The target is ribosome-binding factor A from Borreliaceae.

Target sequence: MYKNIKKFKLESFIAQEIGNLIVSGGIKDPRIHSFLTVVKVEFSKDLINAKVFMGSIKEGASLDNAVKALNNAKGFIQSQIIKRIKVRSTPKLLFVKDDSLSKSFYVNKLIEGLNTTREN

Starting nanobody, numbered sequentially along the chain: QVQLVESGGGLVQAGGSLRLSCTASGRTSSINAMAWFRQAPGKEREFLATVNLISGTTYYMDSVKGRFTISRDKGKNTVYLQMDSLKPEDTAVYYCTARSGPYPPKLYWGQGTQVTVSS

All structures and binding outcomes here come from computation, and none from experiment.

The p.Thr50Tyr/p.Tyr59Met/p.Tyr103Trp variant's predicted affinity sinks far below that of the template, the best design so far (here the starting nanobody). In the template, CDR2 residue Thr50 rests on target Phe35, and Tyr59 on target Pro30 and His33. Tyr103, in CDR3, lies against target Ala15, Gln16 and Val38 and hydrogen-bonds to the Val39 backbone. The variant has no reliable pose. Bulkier side chains at 50 and 103 may crowd the interface, but no single mutation can be blamed.

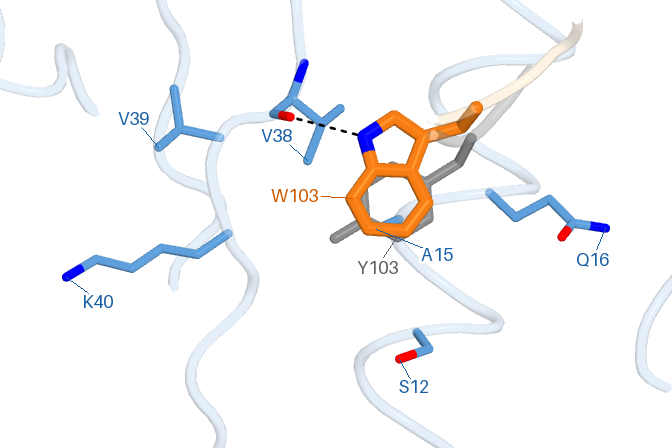
The p.Tyr103Trp site near target Ala15, Gln16, Val38 and Val39, with the old side chain in gray, the new one in orange and target residues in blue. These views use one predicted model apiece and draw its polar contacts as dashes; the text follows the consensus of the predictions, so the two can differ.

With p.Leu107Phe in place, predicted binding is stronger than for the template. This CDR3 position touches target Phe35 and Ile57 both before and after, although the pose shifts. A broad aromatic ring plausibly covers these hydrophobic side chains more fully than leucine does. This variant becomes the template.

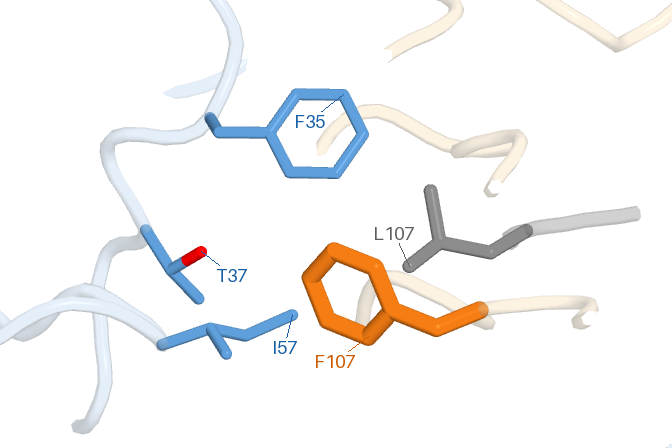
The p.Leu107Phe mutation with target Phe35, Thr37 and Ile57.

p.Asn32Tyr/p.Pro104Phe likely disfavors complex formation. The template's Asn32, in CDR1, sits against target Val23, while Pro104, in CDR3, makes no lasting contact. The variant cannot be placed with confidence. Tyrosine may be too large beside Val23, or losing the proline may loosen CDR3.

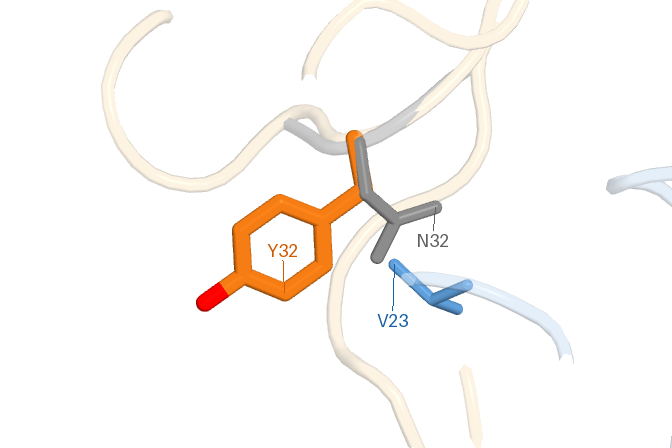
The p.Asn32Tyr mutation beside target Val23.

p.Pro105Gly/p.Tyr108Pro is expected to weaken binding greatly. In the template's CDR3, Pro105 leans on target Thr37, and Tyr108 has no stable partner on the target. No dependable pose emerges. Glycine frees the backbone where proline restrained it, and the new proline adds a restraint elsewhere, so the loop may lose its binding shape.

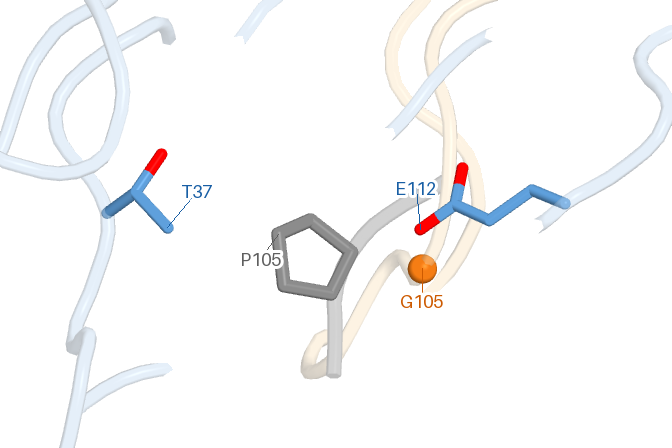
The p.Pro105Gly site near target Thr37, with the variant superposed on the template's pose.

Relative to the template, p.Phe107Gly makes the nanobody a poorer predicted binder. Removing the ring ends this position's contacts with target Phe35 and Ile57, and the pose moves. Binder Arg99 gains a hydrogen bond to the target's Leu36 backbone, apparently too little to compensate. The predicted order of phenylalanine, then leucine, and the drop with glycine suggest that position 107 needs hydrophobic bulk.

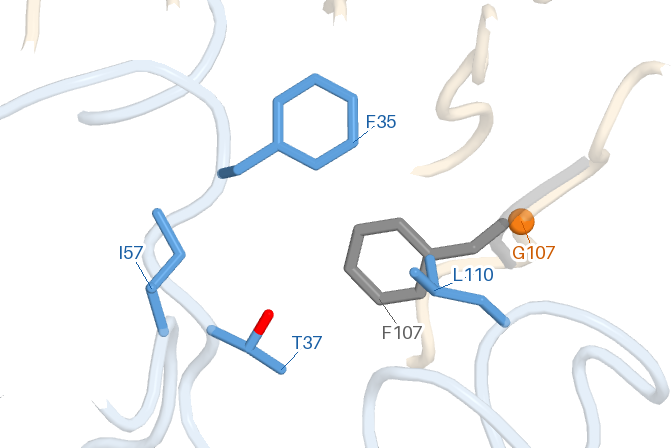
The p.Phe107Gly mutation with target Phe35, Thr37 and Ile57.

The p.Ser55Gly/p.Arg99Leu variant's predicted affinity falls below the template's. Ser55, in CDR2, only grazes target Ser24, whereas Arg99, in CDR3, lies against target Phe35. The variant's placement is uncertain. Leucine keeps hydrocarbon surface but lacks arginine's reach and hydrogen-bond donors, a possible cause that cannot be separated from the added glycine.

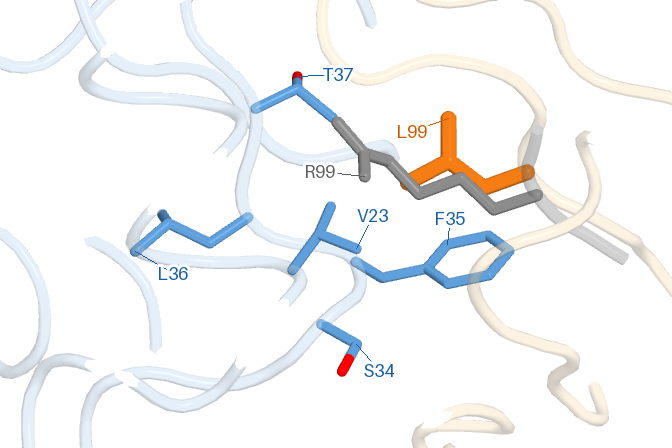
The p.Arg99Leu mutation near target Ser34, Phe35 and Leu36.

With p.Asn52Phe/p.Arg99Gly/p.Pro102Tyr in place, modelled binding is much weaker than for the template. There, Asn52 in CDR2 hydrogen-bonds to target Ser34 and the Val23 backbone, Arg99 meets target Phe35, and Pro102 in CDR3 sits on the target helix at Gly19 and Asn20. No trustworthy pose results. Phenylalanine cannot supply the asparagine's bonds, glycine offers Phe35 no side chain, and tyrosine may crowd the helix; any of these could contribute.

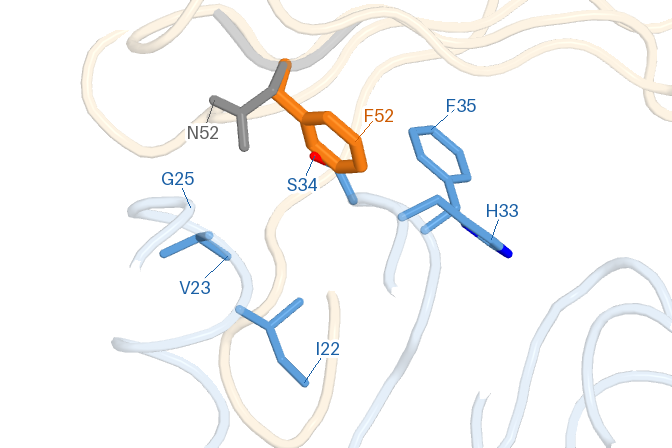
The p.Asn52Phe site near target Val23 and Ser34, with the variant overlaid on the template's pose.

p.Asn52Leu likely works against complex formation. Leucine still touches target Val23 and Ser34, but the asparagine's hydrogen bonds to them are gone. New bonds from binder Thr50 to target Ser34 and from binder Arg99 to the target's Leu36 backbone do not make up the difference. Since leucine is similar in size to asparagine, this lone mutation suggests that the polar amide is what suits position 52.

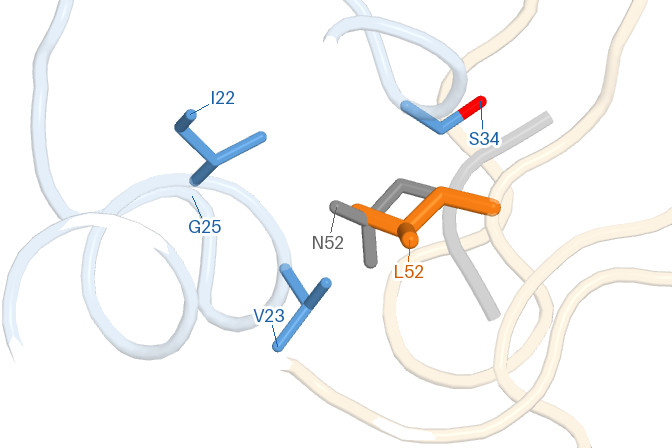
The p.Asn52Leu mutation with target Ile22, Val23 and Ser34.

p.Arg99Phe/p.Tyr108Arg is expected to weaken binding sharply. It replaces the binder arginine lying on target Phe35 and adds one at a CDR3 position with no consistent contact. The variant finds no convincing pose. Phenylalanine could in principle stack on Phe35, but it is rigid and cannot donate hydrogen bonds to the nearby backbone. The mutation at 108 may share responsibility.

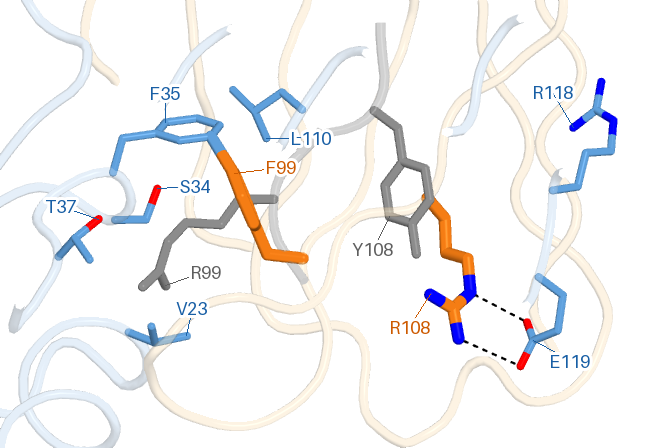
The p.Arg99Phe/p.Tyr108Arg mutations, with target residues including Ser34, Phe35 and Glu119.

Compared with the template, p.Ala33Gly/p.Pro102Trp makes the nanobody a poorer binder in the prediction. Ala33, in CDR1, presses on target Phe35, which glycine scarcely reaches. At binder position 102, tryptophan contacts target Asn20 and Val23, where proline contacted Gly19 and Asn20. The pose shifts, and binder Asn52 loses its hydrogen bond to target Ser34. The large indole may displace the nanobody, though the missing methyl at 33 could also matter.

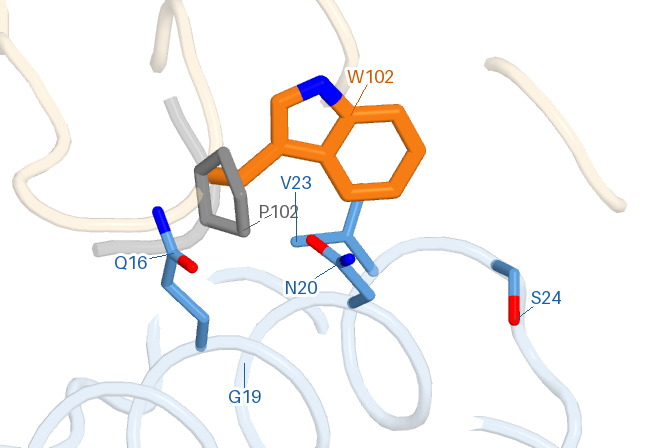
The p.Pro102Trp mutation with target Gly19, Asn20 and Val23.

The p.Ser55Asp/p.Gly101Tyr/p.Pro105Leu variant's computed affinity drops far below the template's. In the template, Ser55 brushes target Ser24, Gly101 in CDR3 brushes target Val23, and Pro105 rests on target Thr37. The variant has no well-defined pose. Replacing both a glycine and a proline could reshape CDR3, and the effect of the new charge at 55 is unresolved.

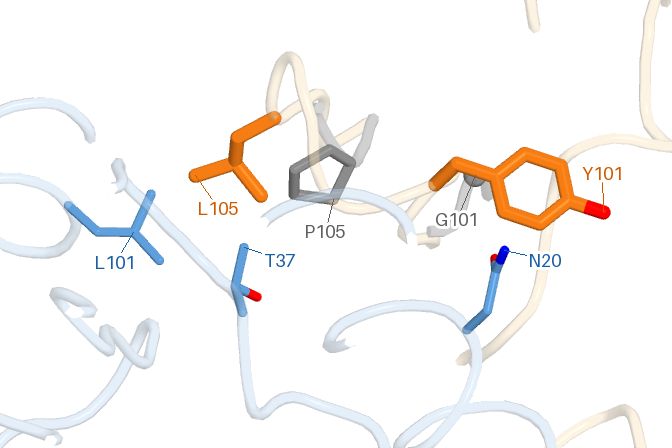
The p.Gly101Tyr and p.Pro105Leu mutations with target Asn20, Thr37 and Leu101.

With p.Tyr103Pro in place, predicted binding is far weaker than for the template. The tyrosine spans target Ala15 and Gln16 on a helix and Val38 on a strand, and hydrogen-bonds to the Val39 backbone. With proline, no credible pose remains. Proline cannot match the ring's reach and also constrains the loop, so the loss may reflect both packing and backbone shape.

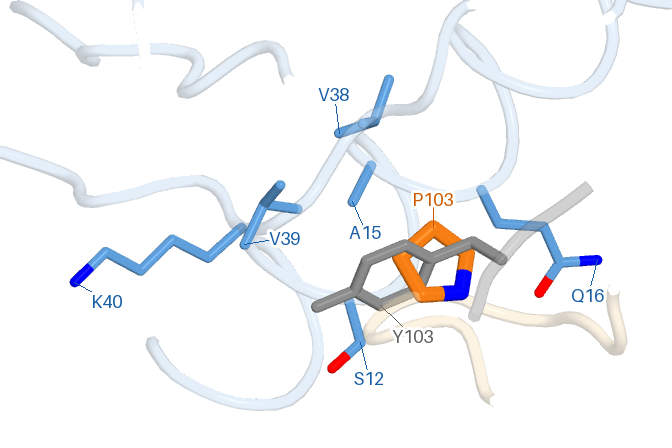
The p.Tyr103Pro mutation with target Ala15, Gln16, Val38 and Val39.

p.Tyr59His likely leaves complex formation about unchanged. In the current template, Tyr59 lies against target His33 and hydrogen-bonds to target Ser62. Histidine keeps the His33 contact and bonds to target Lys58 instead, while binder Arg99 gains a bond to the target's Leu36 backbone. Either polar ring seems to serve here, and the template keeps tyrosine.

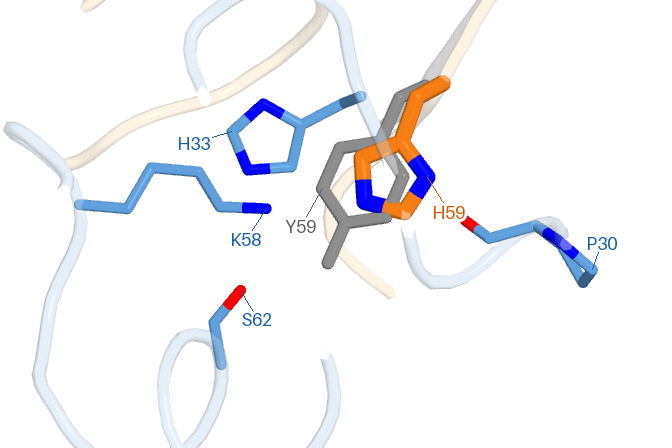
The p.Tyr59His mutation with target His33, Lys58 and Ser62.

p.Thr50Ile/p.Arg99Asn is expected to weaken binding substantially. The template's Thr50 lightly touches target His33, Ser34 and Phe35, and its Arg99 lies on Phe35. The variant's pose is unresolved. Asparagine is polar but much shorter than arginine, and isoleucine trades a hydroxyl for extra bulk. Every replacement of Arg99 so far accompanies a predicted loss, but always alongside another mutation.

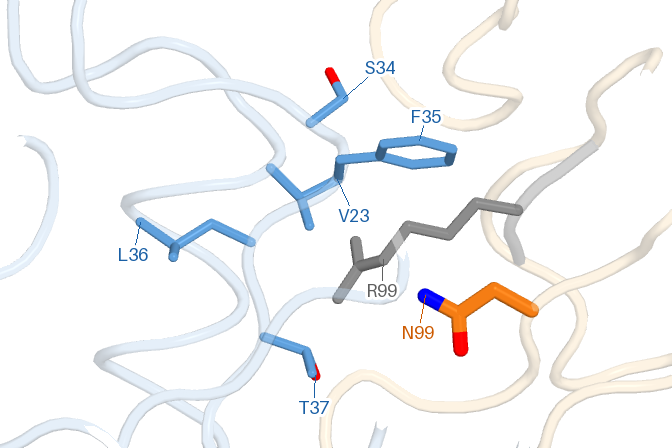
The p.Arg99Asn mutation near target Ser34, Phe35 and Leu36.

Relative to the template, p.Asn32Val/p.Pro102Ala makes the nanobody a far better predicted binder. Val32 keeps the contact with target Val23, now pairing hydrophobic side chains. Ala102 keeps target Gly19 and Asn20 and adds Val23. In the framework, Glu44 gains a salt bridge with target Lys58, and Phe47 moves from Lys58 to target His33, which binder Thr50 now also packs against. Binder Tyr103 loses its bond to the target's Val39 backbone, so that bond appears dispensable. Compact nonpolar residues may seat better on the helix than the aromatics tried at 32 and 102, though neither mutation is isolated. Both enter the template.

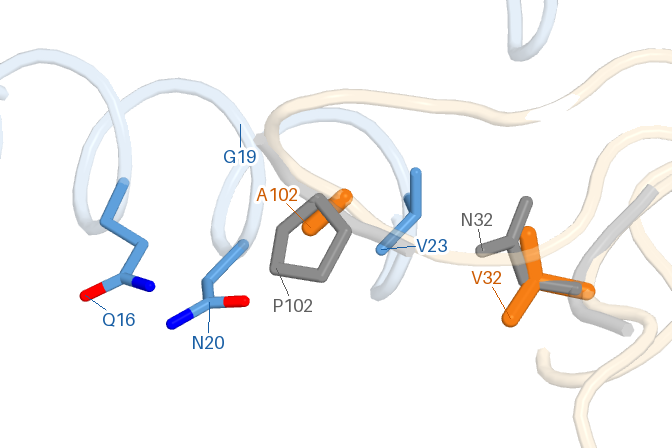
The p.Asn32Val/p.Pro102Ala mutations with target Gly19, Asn20 and Val23.

The p.Ser55Ala/p.Ala98Gly/p.Lys106Ile variant's affinity probably rises above the template's, according to the prediction. Ala55 skims target Ser24, as serine did, and now Gly25 too. In CDR3, position 98 barely reaches target Phe35 before or after, and position 106 holds no steady contact with either side chain. Binder Ala33 gains packing on target Ser34. These small contact changes do not explain the gain, and all three mutations are carried forward together.

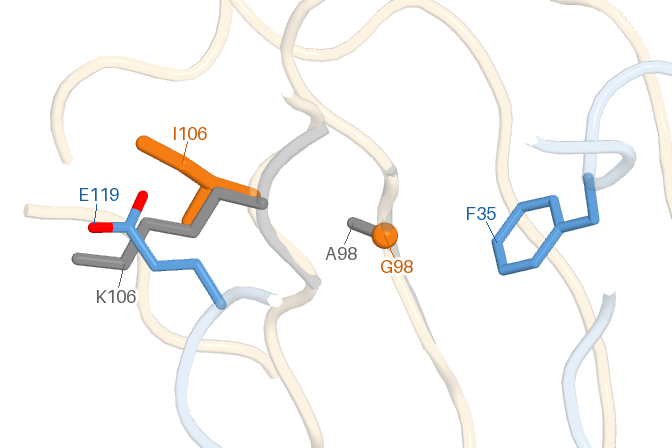
The p.Ala98Gly and p.Lys106Ile mutations with target Phe35 and Glu119, the previous binder superposed on the new pose.

This variant is the best overall, with a confidently modelled interface and predicted binding far stronger than at the start. It carries p.Asn32Val/p.Ser55Ala/p.Ala98Gly/p.Pro102Ala/p.Lys106Ile/p.Leu107Phe.

Final sequence: QVQLVESGGGLVQAGGSLRLSCTASGRTSSIVAMAWFRQAPGKEREFLATVNLIAGTTYYMDSVKGRFTISRDKGKNTVYLQMDSLKPEDTAVYYCTGRSGAYPPIFYWGQGTQVTVSS

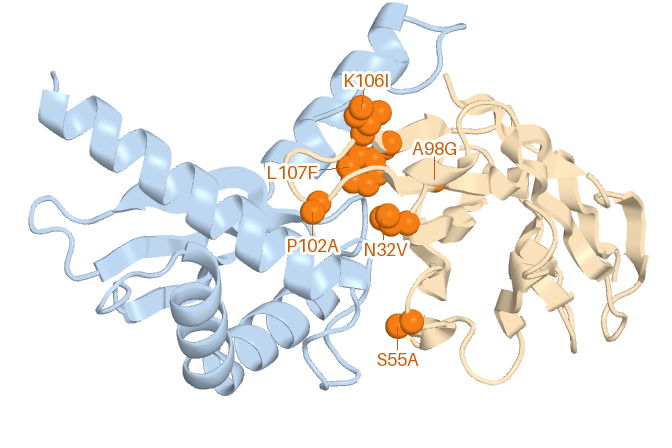
The final complex, with the target in pale blue, the binder in pale orange and side chains that differ from the start as orange spheres.

The predictions favor a binder that encloses the target's Phe35 and Ile57 in largely hydrophobic surface. Binder Ala33, Ala35, Thr97 and Arg99 surround Phe35, Trp109 meets Ile57, and Phe37 and Phe107 touch both. Single mutations support a large hydrophobic ring at binder position 107, tyrosine over proline at 103 against target Ala15, Gln16 and Val38, and asparagine at 52 to hydrogen-bond with target Ser34 and the Val23 backbone.

Combined mutations point, less firmly, to compact nonpolar residues at binder positions 32 and 102, facing target Gly19, Asn20 and Val23. They also favor keeping binder Pro105 on target Thr37 and keeping Arg99, which in the final model bonds to the backbone of target Ser34 and Leu36. Binder Glu44 pairs with target Lys58, though it was never mutated, and position 59 accepts tyrosine or histidine beside target His33.

The predictions disfavor stripping the side chain from 107, making 52 nonpolar or putting proline at 103. Aromatics at 32, 101 or 102 and bulkier residues at 50 also appear only in weaker variants, always with other mutations that could be responsible.